# Reading an antibody interface on a YtkA-like protein

The target is a YtkA-like protein from Alphaproteobacteria, possibly a single domain of it, and the binder is an antibody Fv. All structures and binding outcomes here come from computation rather than experiment.

Target sequence: MRVLAFLAGLSAAPALACAPDPDALALTPEATASLVAYATLAPGRLSQPFEMQLVFCGEDAPAIQRVEVSAIMPAHQHGMNYEPVVTALDDGRFSVSGMVFHMPGSWQVQVAAFGDGEPVFYTLEVEAR

Starting design: VH: QVQLVQSGGGVVQPGRSLKLSCLASGYNIEFSFMNWVKQRPGRGLEWIGRIDPKDGNTHYNQDFKDRFTISRDKSKNTLYLQMNSLRPEDTAVYYCARMFLNFFADWGQGTLVTVSS VL: DIQMTQSPSTLSASVGDRVTITCKASENINNKLSWYQQKPGKAPKLLIYGASKLYTGVPSRFSGSGSGTDFTLTISSLQPDDFATYYCGQFYDEPFTFGQGTKVEVK

The predicted pose of the binder on its target:
Amino acid sequence: MRVLAFLAGLSAAPALACAPDPDALALTPEATASLVAYATLAPGRLSQPFEMQLVFCGEDAPAIQRVEVSAIMPAHQHGMNYEPVVTALDDGRFSVSGMVFHMPGSWQVQVAAFGDGEPVFYTLEVEAR
Amino acid sequence: QVQLVQSGGGVVQPGRSLKLSCLASGYNIEFSFMNWVKQRPGRGLEWIGRIDPKDGNTHYNQDFKDRFTISRDKSKNTLYLQMNSLRPEDTAVYYCARMFLNFFADWGQGTLVTVSS
Amino acid sequence: DIQMTQSPSTLSASVGDRVTITCKASENINNKLSWYQQKPGKAPKLLIYGASKLYTGVPSRFSGSGSGTDFTLTISSLQPDDFATYYCGQFYDEPFTFGQGTKVEVK
């Protein structure tokens, strides 16, 4: 039972603290939330697609059913031209492909997590170039 | 839970001013795009403008920028709409709304403003 | 400014009917369109965002479709709670603009 108990606790015990990449940035929840969200991204050159990895940590992370991602410049004149594709991985982990920052400046990444209750909204500010 | 509770409406004479309030609870308005929307009786919805998260820059529909000003008080978690030089066509219900992911997720209950002689 | 044209302006329907409301944008707005329901004396309520995505808590009889300039809201089997006014709104470019509304009323 030690192996089964440790495997049964893998997503709940040592992974209760979940292990985001060392370079991950914490997202700011818009309201008080039990889920802490981390993003790993490296935009590179303007107008080049990049990937973002999302990790949600907390008791309710396995209950997330859908994640929506967008990014806008705060002036709201410049959103991303294409909608990124979000792919669910393991519990609380998501891969986001097709992110493109086509203009330099401050971007706000917007993340919505949908599960059993009200959606939880997160933001992350990223400077392009 | 998120709530937007509005106040500050009433009946006023043309040329007067009103300041509408929208108190947010369950989230911090400093981190949200907050909007005002006008609806005249039996008419559709008109976007007035918004205030940006953090730096508080404001953006307006040109139809309203001359007489209407959006502001907030972060310490009170409250959004404001200052309406000056009111006219009969300003008679409407005014809504505050929180925007996320290009949609209005949460709306206040609306505030009736009546401008009549 | 982007004009949003809804049709019809008024629709008479019975419980159980399939209801279709259209919204046309004067220029391409990609999928930056939302649908709202409003009952008398109440604030609008979000139904659909991103043209086709159902907001949480909204019954599955509501659906949205379209992209670019032509969009449709469908109620697959009208219920008594669905008699209301419906608005589309575009969030592609400021000023954000809405259709004039479609009132769905009892036949």
């Amino acid at each position: 039972m030690r192996v089964l108990a440790f495997l049964a606790g893998l997503s709940a015990a040592p992974a209760l603290a979940c292990a985001p990449d060392p370079d991950a940035l914490a997202l700011t929840p818009e309201a008080t939330a039990s889920l802490v969200a981390y993003a790993t991204l490296a935009p590179g050159r303007l107008s080049q697609p990049f990937e973002m990895q999302l990790v949600f940590c907390g008791e309710d992370a396995p209950a997330i059913q859908r994640v929506e991602v967008s990014a806008i410049m705060p002036a709201h004149q410049h959103g991303m031209n294409y909608e990124p594709v979000v792919t669910a991985l393991d519990d609380g982990r998501f891969s986001v492909s097709g992110m493109v920052f086509h203009m330099p400046g401050s971007w706000q990444v917007q993340v919505a997590a949908f599960g059993d209750g009200e959606p939880v909204f997160y933001t992350l500010e990223v400077e392009a170039r | 839970q998120v709530q937007l509770v509005q106040s500050g409406g009433g009946v006023v004479q043309p040329g007067r001013s009103l300041k509408l309030s929208c108190l947010a609870s369950g989230y911090n308005i400093e981190f949200s795009f907050m909007n005002w929307v006008k609806q005249r009786p039996g008419r559709g919805l008109e976007w007035i403008g918004r205030i940006d998260p953090k730096d508080g820059n404001t953006h307006y529909n040109q139809d309203f920028k001359d007489r209407f000003t959006i502001s907030r008080d972060k310490s009170k978690n409250t959004l404001y709409l200052q309406m000056n030089s009111l006219r009969p066509e300003d008679t409407a219900v005014y809504y505050c709304a929180r925007m996320f992911l290009n949609f209005f997720a949460d709306w206040g209950q609306g505030t009736l403003v009546t401008v009549s002689s | 400014d982007i004009q949003m044209t809804q049709s019809p302006s008024t629709l008479s329907a019975s419980v159980g009917d399939r209801v279709t409301i259209t919204c046309k944008a004067s220029e391409n707005i990609n999928n930056k369109l939302s649908w709202y329901q409003q009952k008398p004396g109440k604030a609008p309520k979000l139904l659909i965002y991103g043209a086709s995505k159902l907001y949480t808590g909204v019954p599955s009889r509501f659906s949205g479709s379209g992209s670019g300039t032509d969009f449709t809201l469908t109620i697959s089997s009208l219920q008594p709670d669905d008699f209301a006014t419906y608005y589309c709104g575009q969030f592609y470019d400021e000023p954000f603009t809405f259709g004039q509304g479609t009132k769905v009323e009892v036949k």

Numbering is sequential along each chain. H: and L: mark the binder's heavy and light chains; unprefixed residues belong to the target.

Initially, CDR-H3 lies across the target's strands at Ser70, Gln110, Val111 and Phe121, with H:Arg98 forming a salt bridge to Glu30. CDR-H1 also grips Glu30, while CDR-H2 reaches the loop around Pro74. The light chain meets Arg66, Glu68, Glu83, Phe114 and Pro119. Each step is compared with the baseline, the best design so far.

## Step 1: H:F33W/L:Y55V/L:T56A

In CDR-H1, H:Phe33 rests against Ile72 and Pro74. In CDR-L2, L:Tyr55 covers Phe114 and Pro119, and L:Thr56 adjoins Pro119.

The variant ranks far lower and is discarded. No reliable pose emerges to explain why, though crowding by tryptophan or lost cover over Pro119 could contribute.

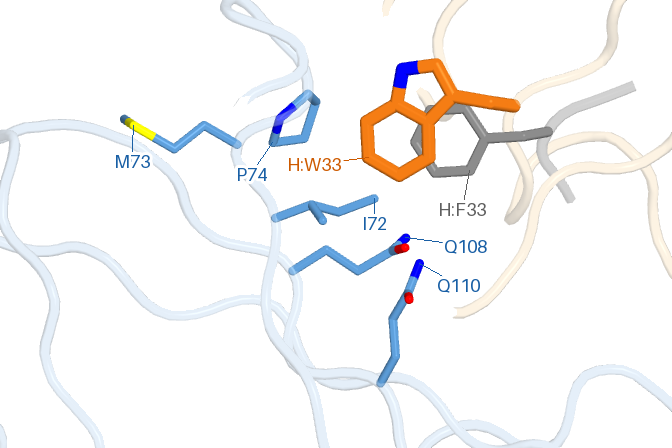
H:F33W near Ile72 and Pro74, with the old side chain gray, the new one orange and target residues blue. The close-ups each come from a single predicted structure, whose polar contacts are dashed; some don't hold up in repeat predictions, and the text doesn't count them.

## Step 2: H:R50M/L:E94I

H:Arg50 in CDR-H2 hydrogen-bonds to the Pro74 backbone, whereas L:Glu94 in CDR-L3 has no lasting partner.

This pair underperforms in silico and is dropped. L:Ile94 reaches Gln77 and H:Phe31 meets Glu30, but H:Met50 loses touch with the target. Methionine's side chain cannot replace arginine's hydrogen bond, a plausible cost.

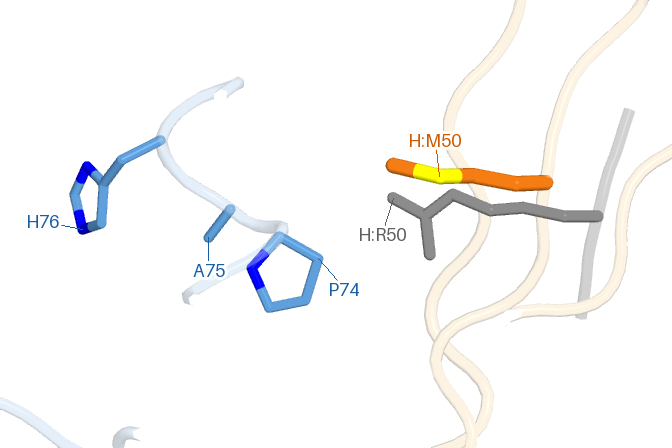
H:R50M beside Pro74, Ala75 and His76.

## Step 3: H:G26H/L:F96M

H:Gly26 in CDR-H1 grazes Ala31, and L:Phe96 in CDR-L3 makes no consistent contact.

The prediction is level, so the baseline stands. H:His26 only brushes Ala31 and Thr32, and L:Met96 remains unengaged, suggesting peripheral positions. H:Phe100 adds Tyr122 and Thr123 without evident benefit.

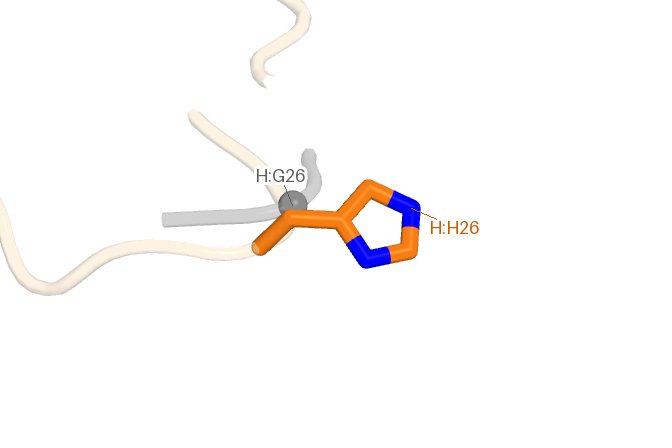
H:G26H, with no target residue near enough to draw.

## Step 4: H:D52Y/L:F91L

H:Asp52 in CDR-H2 skims Pro74, while L:Phe91 in CDR-L3 has no stable target contact.

The design comes out ahead in the prediction, and both substitutions enter the baseline. H:Tyr52 lies against Pro74 and hydrogen-bonds to Gln108 and Glu125. Nearby, the H:Phe31 backbone bonds to Gln108, H:Phe100 gains Thr123, and H:Ala105 meets Phe121. Tyrosine suits this spot, offering a ring for proline and a hydroxyl for polar neighbors. It is the likelier contributor, since L:Leu91 stays unengaged, but neither is tested alone.

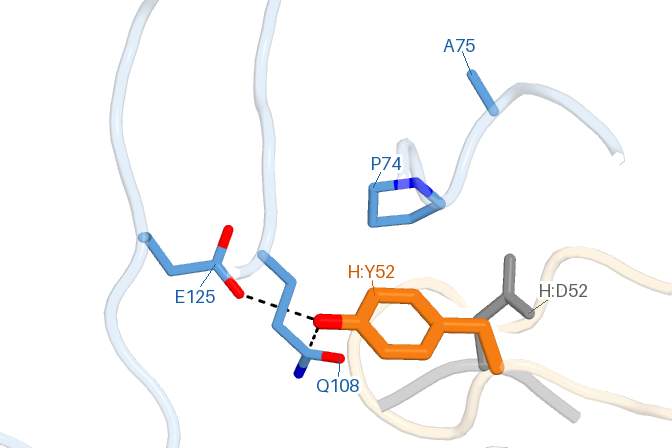
H:D52Y among Pro74, Gln108 and Glu125.

## Step 5: H:I29L/H:N102F

H:Ile29 in CDR-H1 holds no target residue, and H:Asn102 in CDR-H3 just reaches Ser70.

The ranking hardly moves, and neither substitution is kept. Neither new side chain finds a steady partner, which fits the unchanged result.

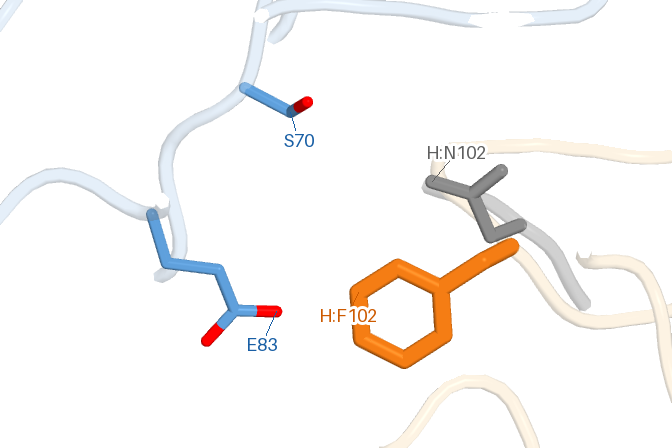
H:N102F with Ser70 and Glu83.

## Step 6: H:F31V/H:H59Y/L:Y55M

H:Phe31 in CDR-H1 contacts Thr28 and bonds through its backbone to Gln108. H:His59 in CDR-H2 touches and hydrogen-bonds to Gln77, and L:Tyr55 covers Phe114 and Pro119.

The trio is inferior by the score and is set aside. H:Val31 keeps the backbone bond but trades Thr28 for Glu30, H:Tyr59 touches Gln77 without bonding, and L:Met55 retains both neighbors. L:Lys32 replaces L:Lys53 in a salt bridge with Glu83, while H:Tyr52 releases Glu125 and H:Leu101 stops leaning on Gln110. These scattered losses may explain the decline.

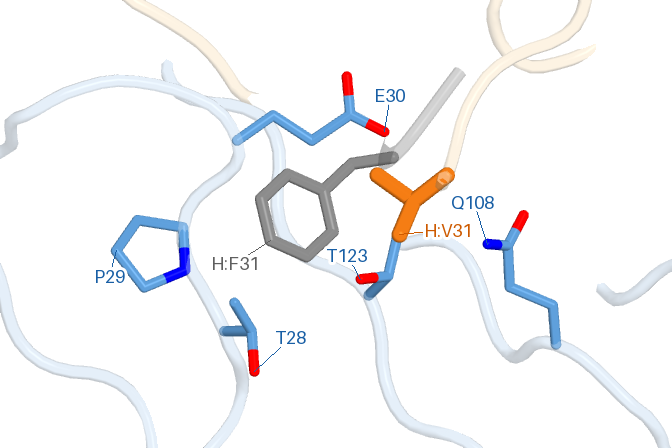
H:F31V near Thr28, Glu30 and Gln108.

## Step 7: H:F33H/H:A105P/L:E94P

H:Phe33 sits against Ile72 and Pro74, and H:Ala105 in CDR-H3 against Phe121. L:Glu94 now touches and hydrogen-bonds to Gln77.

This combination outperforms the baseline in silico and replaces it. H:His33 keeps only Pro74, H:Pro105 stays on Phe121, and L:Pro94 merely grazes Gln77. The contacts do not explain the gain; the prolines might stiffen their loops favorably.

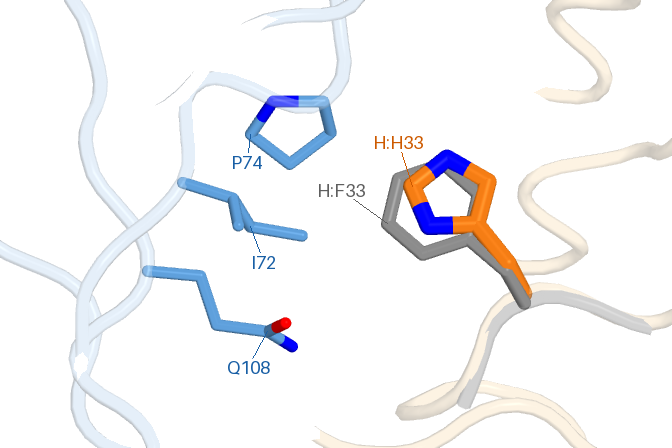
H:F33H beside Ile72, Pro74 and Gln108.

## Step 8: H:N102F/L:D93I

Neither H:Asn102 nor L:Asp93, in CDR-L3, engages the target steadily in this baseline.

The variant ranks about equally and is not adopted. H:Phe102 settles against Ser70, while L:Ile93 finds nothing. H:Tyr52 loses its packing with Gln108 and H:Leu101 with Glu68, perhaps offsetting the new contact.

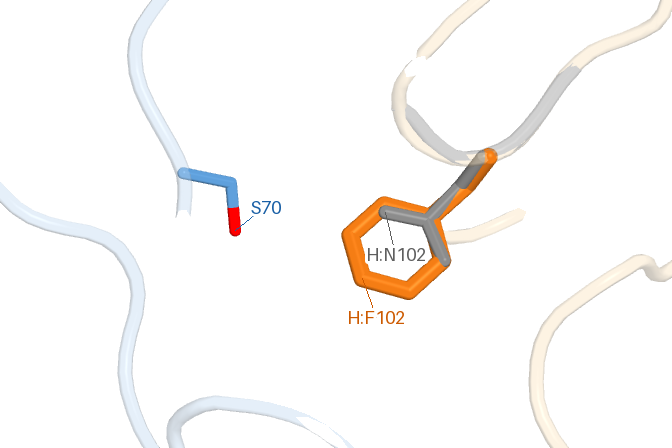
H:N102F next to Ser70.

## Step 9: H:G26L/H:F31L

H:Gly26 grazes Ala31. H:Phe31 lies along Thr28 and Glu30, with its backbone bonded to Gln108.

The prediction shows a tie, leaving the baseline unchanged. H:Leu26 remains marginal, and H:Leu31 preserves phenylalanine's contacts, so an aromatic ring seems dispensable there. H:Phe100 gains Tyr122 as H:Tyr27 loses Ala31.

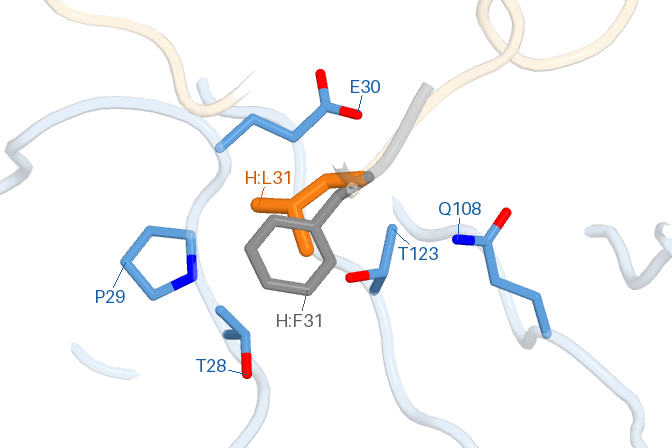
H:F31L near Thr28, Glu30 and Gln108.

## Step 10: H:F31L/H:F100L

H:Phe31 again starts against Thr28, Glu30 and Gln108. H:Phe100 in CDR-H3 spans Glu30, Gln110, Val111, Phe121 and Thr123.

The pair falls far behind in the prediction and is discarded. H:Leu31 holds its contacts, but H:Leu100 retains only Phe121. H:Arg98 and H:Pro105 both lose Phe121, and H:Tyr27 loses Ala31. Since step 9 tolerates H:F31L, the likely cause is H:F100L: leucine cannot cover the strands as a broad, flat ring does.

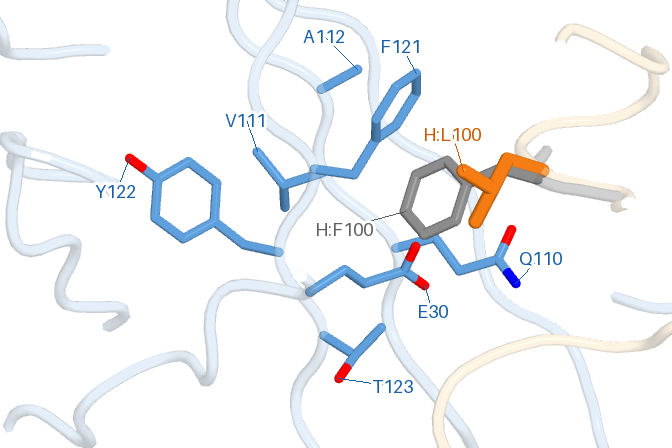
H:F100L facing Gln110, Val111, Phe121 and Thr123.

## Step 11: L:N31L/L:T56I

L:Asn31 in CDR-L1 hydrogen-bonds to Glu83, and L:Thr56 contacts Pro119.

The design ranks lower, so the baseline stays. L:Ile56 keeps Pro119, but L:Leu31 only brushes Glu83. Packing also lapses between L:Tyr55 and Pro119, H:Tyr52 and Gln108, and H:Leu101 and Glu68. Removing a hydrogen-bond donor beside a carboxylate plausibly hurts, although isoleucine may also displace its tyrosine neighbor.

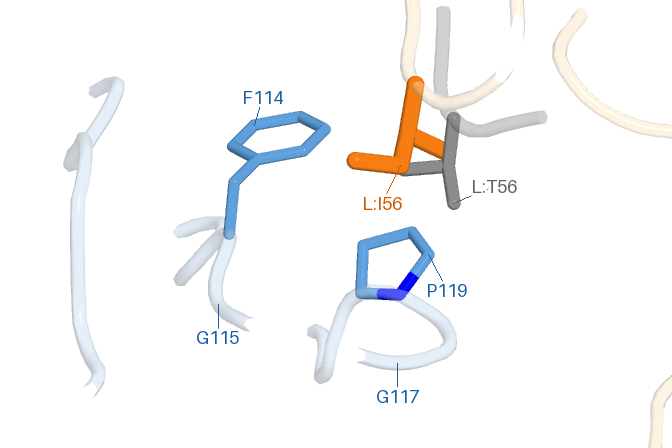
L:T56I near Phe114 and Pro119.

## Step 12: H:H59T/H:F100L/L:T56I

H:His59 bonds to Gln77, H:Phe100 stretches from Glu30 across the strands, and L:Thr56 adjoins Pro119.

By the score, this variant is greatly inferior, and it is dropped. H:Thr59 loses Gln77, L:Ile56 keeps Pro119, and L:Asn30 gains a bond to the Asn81 backbone. H:Leu100 again holds only Phe121, with the same neighboring losses as in step 10, which strengthens the suspicion against it.

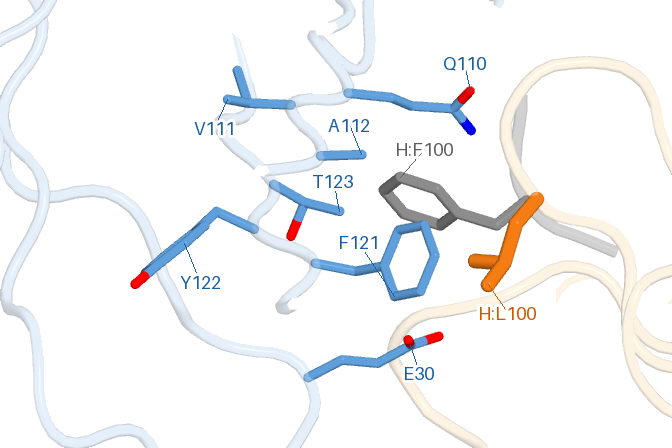
H:F100L amid Glu30, Gln110, Val111 and Phe121.

## Step 13: H:F31Y/H:Y52N/H:N57D

H:Phe31 contacts Thr28, Glu30 and Gln108. H:Tyr52 lies against Pro74 and Gln108 and hydrogen-bonds to Gln108 and Glu125. H:Asn57 in CDR-H2 skims Pro74 and Ala75.

The variant underperforms badly in silico and is not retained. H:Tyr31 loses the backbone bond to Gln108, H:Asn52 only grazes Pro74, and H:Asp57 stays marginal. A new bond from L:Asp93 to His78 does not compensate. Asparagine, like the original aspartate, is probably too short to bridge this site.

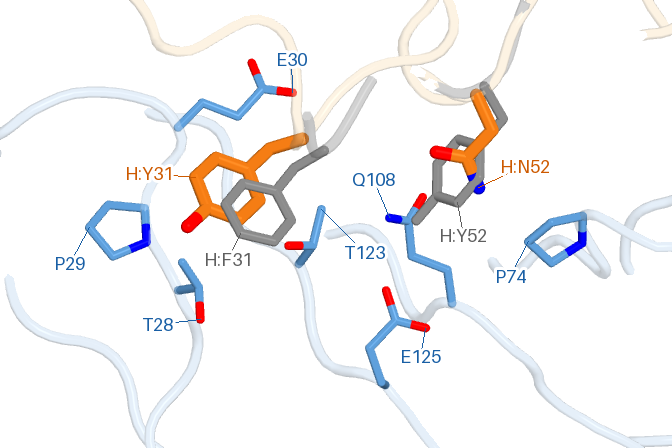
H:F31Y/H:Y52N with Glu30, Pro74, Gln108 and Glu125.

## Step 14: H:F100L/L:Y49N

H:Phe100 covers the strands around Val111 and Phe121. The framework residue L:Tyr49 hydrogen-bonds to Arg66 and Glu68 and rests on Glu68 and Phe114.

This pair ranks much lower and is discarded. H:Leu100 keeps only Phe121, L:Asn49 keeps only the Glu68 bond, and H:Pro105 leaves Phe121. H:Leu101 gains Val69 and Phe121, and H:Asn57 bonds to the Pro74 backbone, but these apparently cannot replace the aromatic coverage.

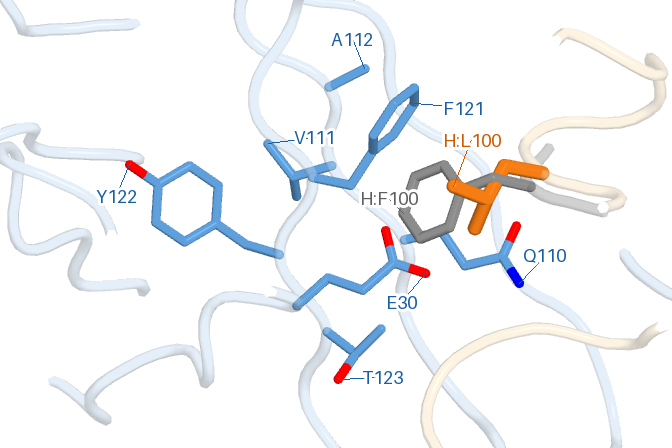
H:F100L opposite Val111, Phe121 and Thr123.

## Step 15: H:P53F/H:N102F

Neither H:Pro53 in CDR-H2 nor H:Asn102 has a consistent target partner.

The design is superior by the score, and both substitutions are carried forward. H:Phe102 meets Ser70, while H:Phe53 remains unengaged. H:His33 gains a hydrogen bond to Gln108 as H:Tyr52 stops packing there. H:Phe31 trades Glu30 for Thr123, which H:Phe100 releases. Because H:N102F brings no gain in steps 5 and 8, H:P53F may help indirectly by reshaping its loop, alone or through this pairing.

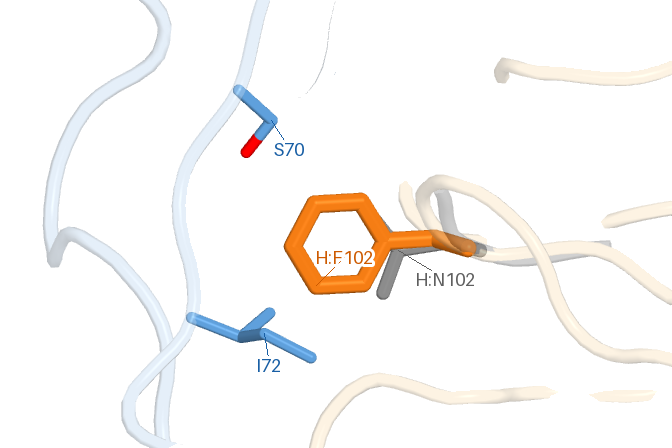
H:N102F beside Ser70 and Ile72.

## Step 16: H:F100K/L:N30D/L:Y55H

H:Phe100 contacts Glu30, Gln110, Val111 and Phe121. L:Asn30 in CDR-L1 brushes Asn81, and L:Tyr55 covers Phe114 and Pro119.

The variant comes out far behind in the prediction and is dropped. No trustworthy pose is available to inspect. Lysine lacks the ring and would put a charge against Val111 and Phe121, a plausible problem, though the other substitutions may contribute.

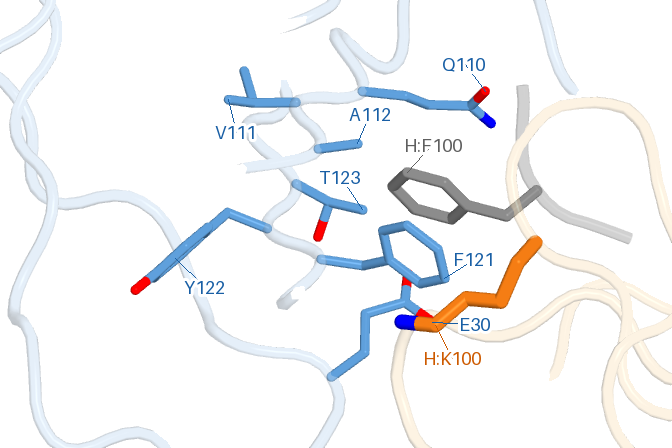
H:F100K with Glu30, Gln110, Val111 and Phe121.

## The final design

The best design, from step 15, carries H:F33H/H:D52Y/H:P53F/H:N102F/H:A105P/L:F91L/L:E94P. It ranks far higher than the start, with a confidently predicted interface.

Final sequence: VH: QVQLVQSGGGVVQPGRSLKLSCLASGYNIEFSHMNWVKQRPGRGLEWIGRIYFKDGNTHYNQDFKDRFTISRDKSKNTLYLQMNSLRPEDTAVYYCARMFLFFFPDWGQGTLVTVSS VL: DIQMTQSPSTLSASVGDRVTITCKASENINNKLSWYQQKPGKAPKLLIYGASKLYTGVPSRFSGSGSGTDFTLTISSLQPDDFATYYCGQLYDPPFTFGQGTKVEVK

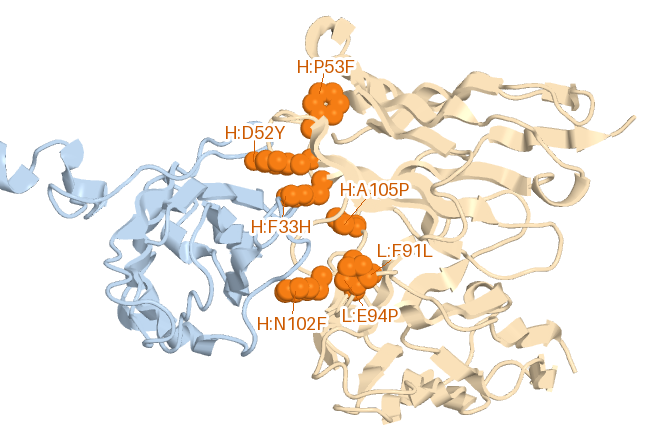
The final complex, with the target pale blue, the binder pale orange and side chains that differ from the start as orange spheres.

## What this target wants

The predictions favor a broad aromatic ring at H:Phe100, over Gln110, Val111 and Phe121, flanked by H:Leu101 and the H:Arg98 salt bridge to Glu30. They also favor H:Tyr52, long enough to join Pro74 with Gln108 and Glu125. H:Phe31 tolerates leucine, which preserves its backbone bond to Gln108. H:His33, H:Phe53, H:Phe102 and the new prolines succeed only as members of combinations.

Around this core, the favored designs keep hydrogen-bonding side chains at H:Arg50, H:His59 and L:Asn31, positive L:Lys53 against Glu68, and the rings of L:Tyr49 and L:Tyr55 over Phe114. Since substitutions always come in groups, individual preferences remain inferences. The predictions argue against leucine or lysine in place of H:Phe100, short side chains in place of H:Tyr52, and nonpolar replacements for the hydrogen-bond donors facing Pro74 and Glu83.